Student: Which surface does this antibody Fv cover on its target, a beta/gamma crystallin "Greek key" domain protein from Aspergillus?

Target: MRLALSFAASALLVTLTAAAPQAQPAPKVTIYNKGEYKGEQVTFAAKGECKSIAPRIESISIPGKSDVWCQVFNNRECQGEGGRVIVDSVAQFSVEEVYPAVICNVFRD

Starting antibody: VH: EVKLEESGGGLVQPGGSMKLSCVASGFTLSHFFMNWVRQSPEKGLEWVAEILLKSYGYGTHYAESVKGRFTISRDDSKSSVYLQMNNLRPEDTGIYYCTRLSIHGFSYWGQGTLVTVSA VL: DIVLTQSPASLAVSLGQRATISCRASESIDKYSNADLNWFQQKPGQPPKLLIYSTSNLNSGVPARFSGSGSGTDFSLNIHPMEEDDIAMYFCQQHRIGSYTFGGGTKLEIK

A model of the two together, with the target as the first chain:
């Protein structure tokens, strides 16, 4: 007959704290200063940080079926407009594509 | 020169349908995620829809206010992005911009196309 | 969704003086080195133009009299010195994948 508006609900209103967003281990990306995934390399998590390699990126390895997307930059500071979006591994950037740096993020959030 | 040119706007009655087009030039469309953003005096700037690359199966995202009524699509061979709008409402009235997404934000915008939904 | 609240809605500033526009987020948006908080300028009859990205980085071609700052939930756009060319609407924008939101805008005028 009566709606049980439980005042205990207000006292027990545990804010179900959605657990602070658990940092999923972000997928790892590797950039190389030679084509075909050779030469010096830098491996980093896709966490939105600017990463660079001298003299330029010639290949980049992105985990298959990942939510990673990257954008390459014509400067080491990742400033301004980036070049093309990179979502799959690139075995060789062309000689016209001079990108010393990259930012990678995960797509999800 | 990066250019985005929207077309297809106009006057439409509530409940009607309309398809917007965005033609890209000066860059390779298939290399970029693309979005629609609209603007009205009442709601200001409002993101509408996003379309990803072919390697993501052309996955899409929608603002809650348009979900189920609007469909974003692309034809990379025609350097074009589209927005199919169904069951239009007066609150959908505004200028619709096609935008290119960079990792820093919406850096290139078209001039927009006006959509007016009015009885 | 993150709500961005701009203040003031309208601001009049004398030439040569400092204009300051505030943007407050409904929850903290800092999670890396800089927040994904952008600023746009829109002049009459034009689309928005990206001024500042990641809180404080000037976009290419933007004059040095524009600056951005802030962290957590509180962000500001600063214009000093104010010039006639700066009469426009200004919007803050949260740039986070899966959720793009804009502030309500601030109209900036002379005097």
């Amino acid at each position: 007959m009566r709606l049980a508006l439980s005042f205990a609900a207000s006292a027990l209103l545990v804010t179900l704290t959605a657990a602070a967003p658990q940092a999923q281990p972000a997928p790892k990306v590797t950039i190389y200063n030679k084509g075909e995934y050779k030469g010096e390399q830098v491996t980093f998590a896709a966490k939105g940080e600017c990463k660079s390699i001298a003299p330029r990126i010639e290949s980049i390895s992105i985990p298959g079926k990942s939510d990673v997307w990257c954008q390459v930059f014509n400067n080491r500071e990742c400033q301004g407009e980036g070049g093309r979006v990179i979502v799959d591994s690139v075995a060789q950037f062309s000689v016209e594509e001079v990108y010393p740096a990259v930012i990678c993020n995960v797509f999800r959030d | 020169e990066v250019k985005l040119e929207e077309s297809g706007g106009g006057l439409v009655q509530p409940g009607g349908s309309m398809k917007l087009s965005c033609v890209a030039s000066g860059f390779t469309l298939s290399h970029f995620f693309m979005n629609w953003v609209r603007q009205s005096p009442e709601k200001g700037l409002e993101w509408v829809a996003e379309i990803l690359l072919k390697s993501y199966g052309y996955g899409t995202h929608y603002a809650e206010s348009v979900k189920g009524r609007f469909t974003i699509s692309r034809d990379d061979s025609k350097s074009s992005v589209y927005l199919q709008m169904n069951n239009l409402r007066p609150e959908d009235t505004g200028i619709y911009y096609c935008t290119r997404l960079s990792i820093h934000g919406f850096s290139y915008w078209g001039q927009g196309t006006l959509v007016t939904v009015s009885a | 969704d993150i709500v961005l609240t701009q203040s003031p809605a309208s601001l009049a500033v004398s030439l040569g003086q400092r204009a300051t526009i505030s943007c407050r987020a409904s929850e903290s948006i800092d999670k890396y080195s800089n927040a994904d908080l952008n600023w746009f300028q829109q002049k009459p009859g034009q689309p928005p133009k990206l001024l500042i990205y990641s809180t404080s980085n000037l976009n290419s071609g933007v004059p040095a009299r524009f600056s951005g700052s802030g962290s957590g939930t509180d962000f500001s756009l600063n214009i000093h010195p104010m010039e006639e060319d700066d009469i426009a609407m200004y919007f803050c924008q949260q740039h986070r994948i899966g959720s793009y939101t804009f502030g309500g805008g601030t109209k900036l005028e002379i005097k």

Tutor: It covers strands and adjoining loops, including a hydrophobic patch of W69, V85, V87 and F107 and a stretch from Q71 to R84. Antibody residues are marked HC (heavy chain) or LC (light chain), and unmarked residues are the target's. Numbering is sequential along each chain. Every structure and outcome here is a prediction, untested by experiment. Each mutant is compared with the template, the best design so far.

Student: What happens to binding with HC H31->I/F33->A?

Tutor: Predicted binding decreases. HC F33 lies against W69, V85, V87 and F107, whereas alanine keeps no steady contact. HC I31 still meets R84, but the backbone hydrogen bond to V85 disappears and the antibody shifts. Losing the ring plausibly matters, though the two changes are not separated.

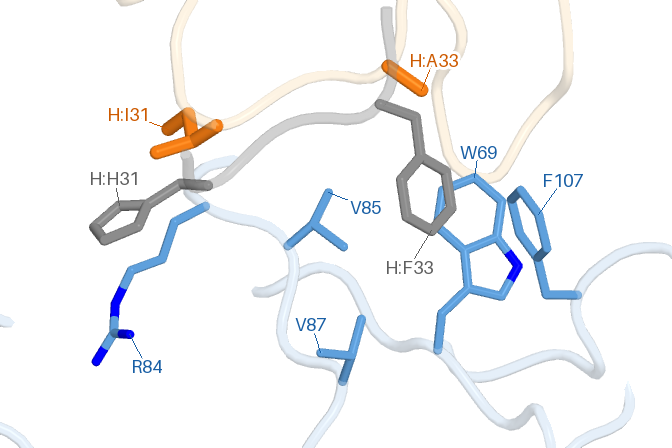
HC H31->I/F33->A beside W69, R84, V85, V87 and F107, with old side chains gray, new ones orange and target residues blue. Each close-up shows one of several predicted models, with close polar atoms joined by dashes; the text counts only contacts that most of the models share.

Student: What is the expected effect of HC I103->N?

Tutor: It is expected to diminish binding. This CDR-H3 isoleucine nestles among W69, Q71, F73 and the target's own I103. Asparagine keeps the backbone bond to Q71 and adds a hydrogen bond to N105, but packing against Q71 and F73 goes, and HC L101 leaves W69. A polar amide seems a poor fit for this largely nonpolar spot.

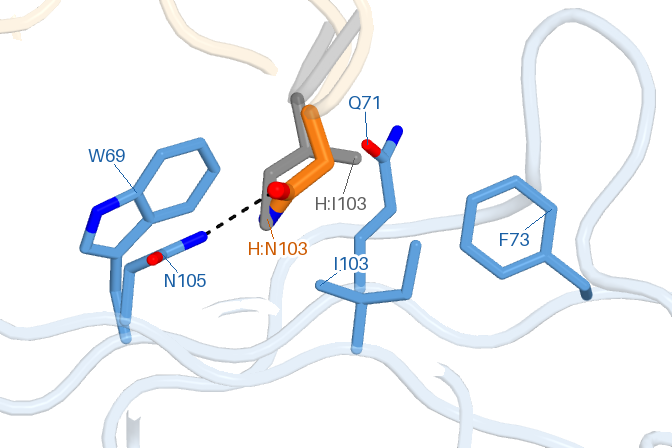
HC I103->N with target W69, Q71, F73, I103 and N105.

Student: Is HC R100->I deleterious?

Tutor: Yes, severely so in the prediction. HC R100 forms a salt bridge with E81, which uncharged isoleucine cannot replace. The mutant has no reliable docking position, suggesting that this charge pair helps anchor CDR-H3.

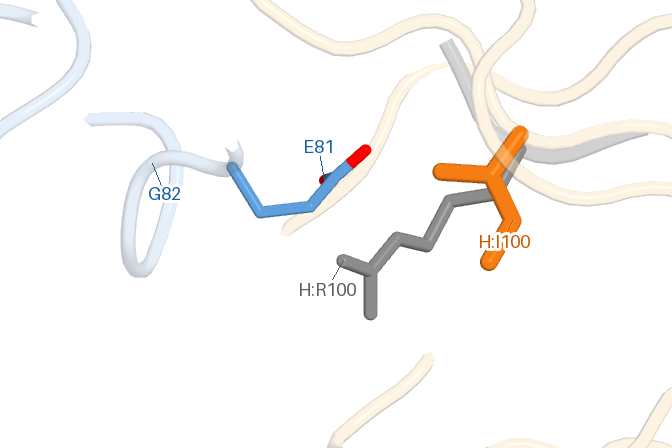
HC R100->I overlaid on the template's pose, near E81 and G82.

Student: Estimate whether HC F33->L/S55->T improves, impairs or maintains predicted binding.

Tutor: It is predicted to impair binding greatly. HC L33 keeps V85 and F107 but loses W69 and V87. HC T55 rests on V87, which the serine only grazes. Leucine may be too small to span the patch, although the threonine could share the blame.

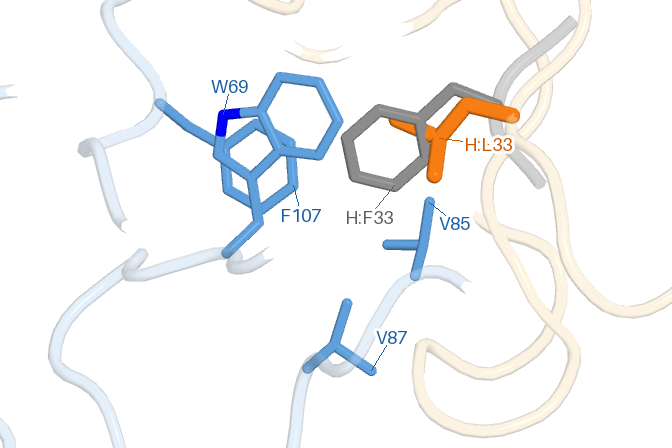
HC F33->L against W69, V85, V87 and F107.

Student: What happens with HC L53->A?

Tutor: Predicted binding falls sharply. This CDR-H2 leucine covers V85 and V87, and with alanine no dependable complex emerges. A methyl group probably leaves too much of the two valines uncovered.

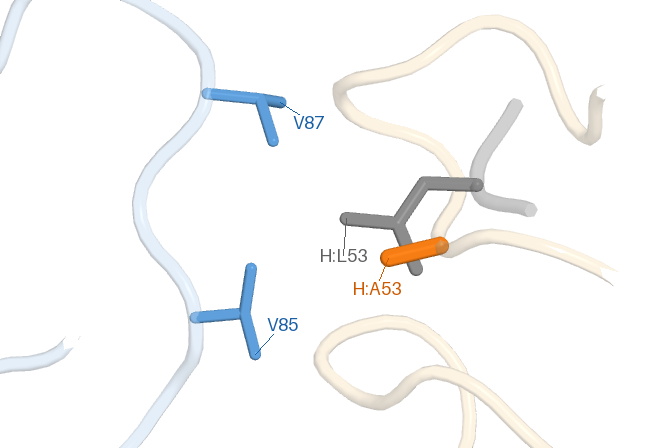
HC L53->A superimposed on the template's pose, beside V85 and V87.

Student: What effect should HC L52->T have?

Tutor: Essentially none is expected. The leucine leans on F107, while the shorter threonine only brushes it. That contact appears dispensable, perhaps because HC F33 and LC I97 also cover F107. The template stays.

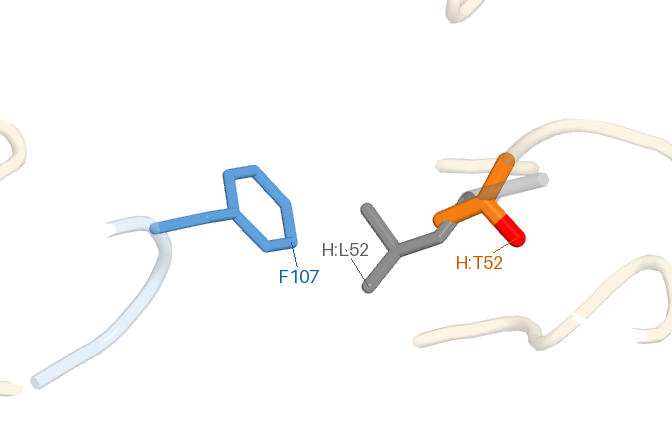
HC L52->T next to F107.

Student: Is HC L53->D/Y108->F deleterious?

Tutor: Yes, it is predicted to be highly deleterious, with no trustworthy pose. Aspartate puts a charge where leucine covers V85 and V87, and phenylalanine removes the hydroxyl from a ring lying against E81. The alanine mutant makes HC position 53 the likelier cause, but HC Y108->F is never seen alone.

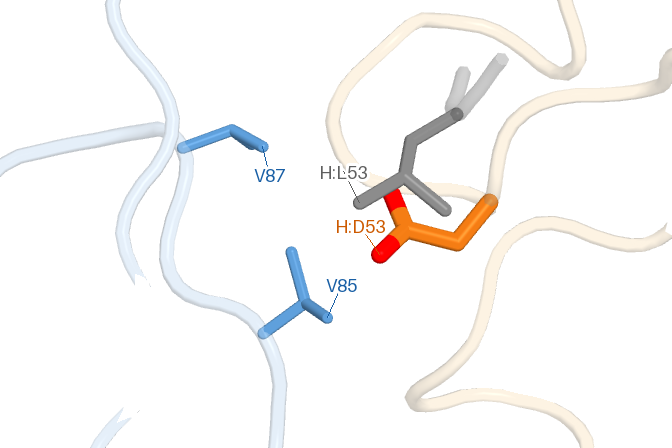
HC L53->D beside V85 and V87.

Student: How would you estimate HC S102->Y?

Tutor: It is predicted to impair binding. The serine sits at the fringe of W69, Q71 and E81. Tyrosine reaches F73, but HC H104 loses both its contact with F73 and its hydrogen bond to the C78 backbone. The large ring seems to displace a useful neighbor.

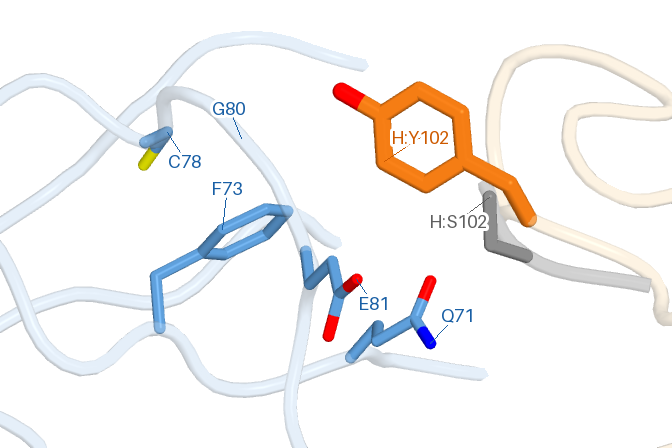
HC S102->Y among Q71, F73, C78, G80 and E81.

Student: What happens with HC S107->D?

Tutor: Predicted binding decreases. The serine hydrogen-bonds to E81, whereas aspartate holds no lasting target contact. It probably trades a hydrogen-bond donor for repulsion between two carboxylates.

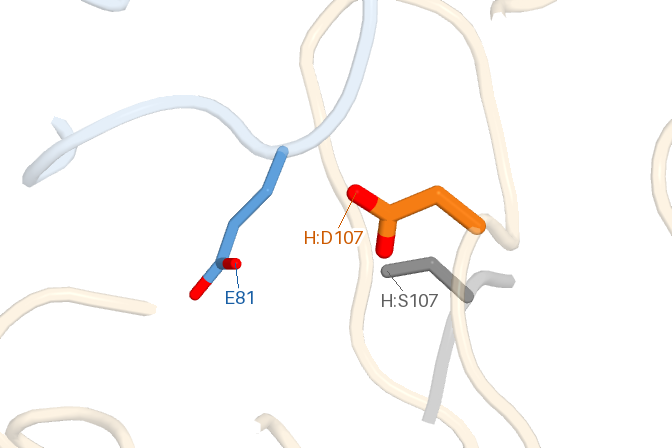
HC S107->D near E81.

Student: What is the expected effect of LC D36->Y/I97->P?

Tutor: It is expected to enhance binding, and this mutant becomes the template. In CDR-L1, the aspartate has no steady target contact, but tyrosine reaches N105, lying against it and forming a hydrogen bond. In CDR-L3, proline touches W69 and F107 just as isoleucine does. The added reach or a stiffer loop could explain the gain; this pair cannot tell us which.

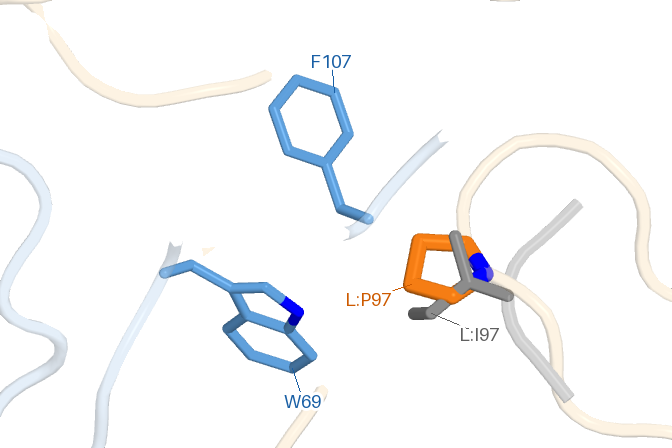
LC I97->P against W69 and F107.

Student: Is LC K31->R deleterious?

Tutor: No, it is predicted to be neutral, so the lysine stays. Lysine hardly meets D109, while arginine forms a salt bridge with it. Meanwhile LC P97 exchanges W69 for V106. An exposed charge pair may add little, since water competes for both partners.

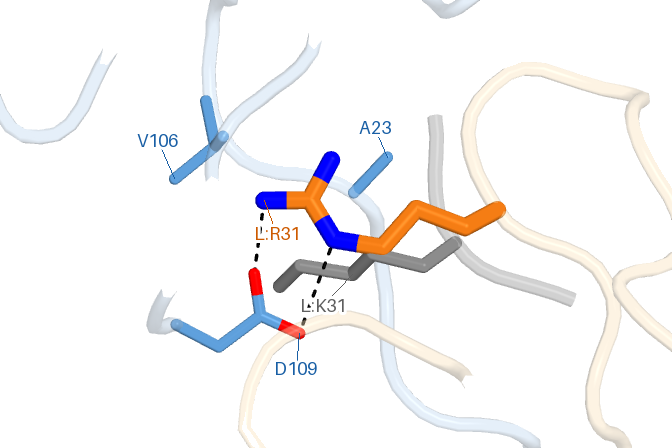
LC K31->R with A23, V106 and D109.

Student: Is HC Y56->K expected to improve, impair or maintain binding?

Tutor: It is predicted to improve binding and is carried forward. The tyrosine hydrogen-bonds to the V68 backbone and touches V87 and F107. Lysine keeps V87, gives up F107 and bonds to the S66 backbone instead. Its flexible, positive side chain may suit a region with backbone carbonyls and the acidic D67 and D88.

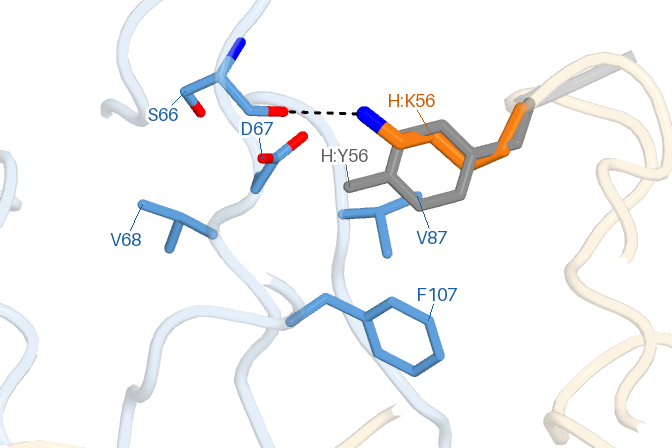
HC Y56->K among S66, D67, V68, V87 and F107.

Student: What happens with LC S33->P?

Tutor: Predicted binding stays put, and so does the template. Serine only skims K47 and N105. Proline does likewise and also grazes D109, so little is gained or lost.

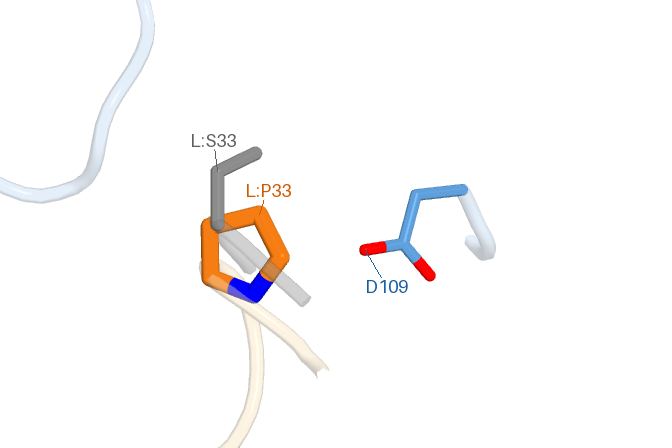
LC S33->P near D109.

Student: What is the expected effect of HC K56->R with LC P97->I?

Tutor: No clear effect is expected, so neither is kept. Arginine extends the hydrogen bonding from S66 to the V68 and V87 backbones and touches F107, while HC H61 loses F107. The restored isoleucine covers W69 and F107 as proline does. The changes could each be neutral or could cancel, but the extra bonds bring no net advantage.

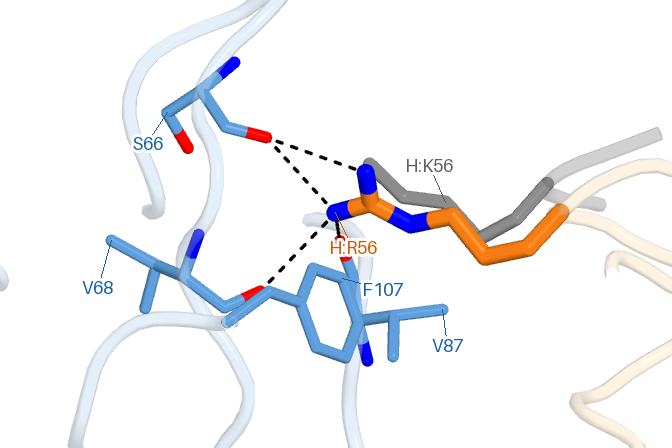
HC K56->R with S66, V68, V87 and F107.

Student: Is HC H31->Y deleterious?

Tutor: No, it is neutral in the prediction, and histidine stays. Either ring lies against R84, and both residues preserve the backbone hydrogen bond to V85, which may matter more than the choice of ring.

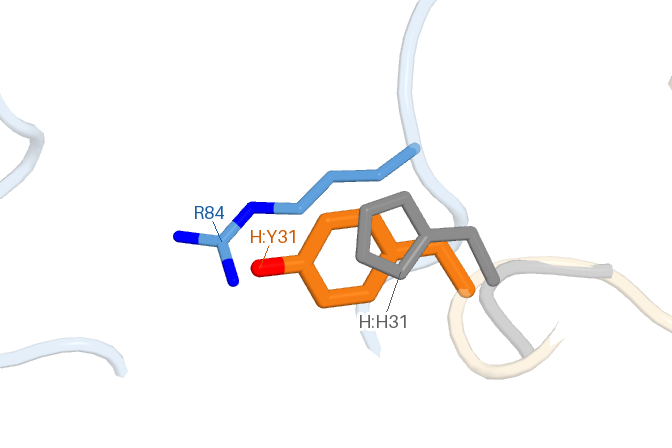
HC H31->Y beside R84.

Student: What is your estimate for HC S55->G?

Tutor: Modelled binding improves, and the change joins the template. The serine by now hydrogen-bonds to D88, and glycine gives that up, only skirting V87 and D88. However, HC K56 gains a bond to the V68 backbone, the LC S33 backbone bonds to N105, and LC Y53 bonds to the G80 backbone. Glycine's conformational freedom may let CDR-H2, and with it the whole Fv, settle more closely.

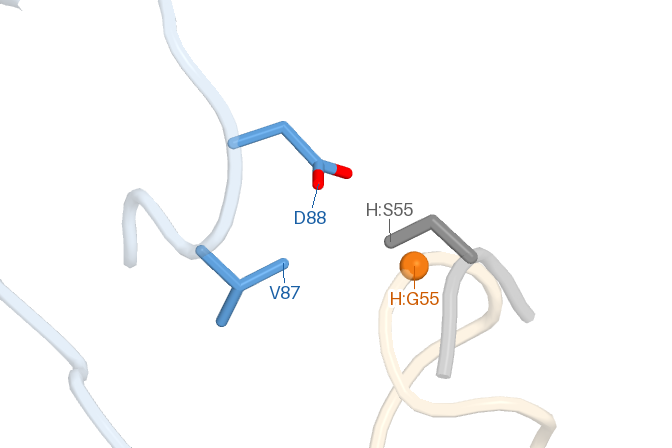
HC S55->G near V87 and D88.

Student: What happens with HC F33->Y and LC Y100->M?

Tutor: Predicted binding decreases. HC Y33 keeps W69, V87 and F107 but loses V85, and LC M100 drops the tyrosine's faint contact with F107. The LC Y53 bond to G80 also goes. An added hydroxyl may sit badly in the hydrophobic patch, though either change could be responsible.

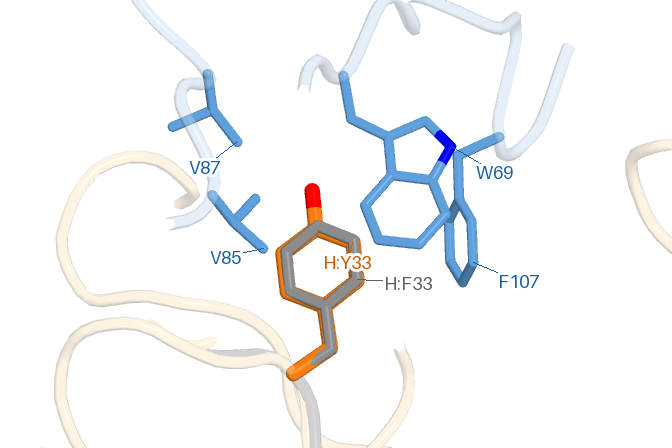
HC F33->Y against W69, V85, V87 and F107.

Student: Which design comes out best?

Tutor: The one with HC S55->G/Y56->K and LC D36->Y/I97->P. It is predicted to bind far better than the start, with a confidently modelled interface.

Its sequence: VH: EVKLEESGGGLVQPGGSMKLSCVASGFTLSHFFMNWVRQSPEKGLEWVAEILLKGKGYGTHYAESVKGRFTISRDDSKSSVYLQMNNLRPEDTGIYYCTRLSIHGFSYWGQGTLVTVSA VL: DIVLTQSPASLAVSLGQRATISCRASESIDKYSNAYLNWFQQKPGQPPKLLIYSTSNLNSGVPARFSGSGSGTDFSLNIHPMEEDDIAMYFCQQHRPGSYTFGGGTKLEIK

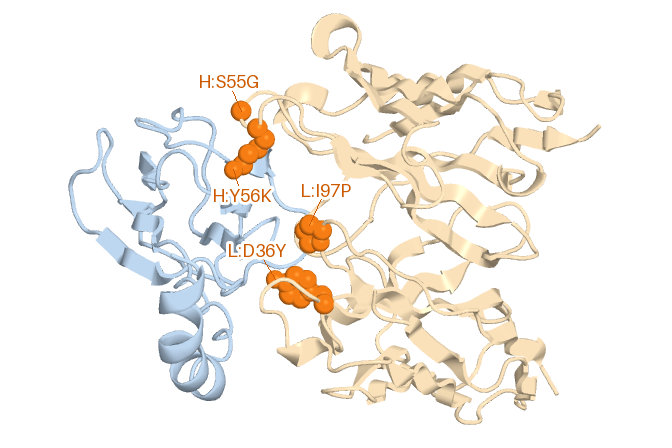
The final complex, with the target pale blue, the antibody pale orange and side chains that differ from the start as orange spheres.

Student: What does this target want from a binder?

Tutor: The predictions favor hydrophobic cover for W69, V85, V87 and F107, with leucine at HC 53 and probably phenylalanine at HC 33, although every replacement there comes with a second change. They favor isoleucine over asparagine at HC 103, between W69 and F73. At E81 they favor a positive partner, HC R100, and a hydrogen-bond donor, HC S107.

Around that core, they prefer glycine at HC 55 and lysine at HC 56, reaching the S66 and V68 backbones. LC Y36 and P97 are predicted to help as a pair, although the tyrosine's N105 contact is not evident in the final complex. HC 31 and 52 and LC 31 and 33 tolerate the single changes tried.

The predictions argue against shrinking the central hydrophobic side chains or making them polar, removing the charge at HC 100, placing an acid beside E81, and putting a bulky ring at HC 102. An extra salt bridge or hydrogen bond at the rim is not, by itself, enough to expect tighter binding.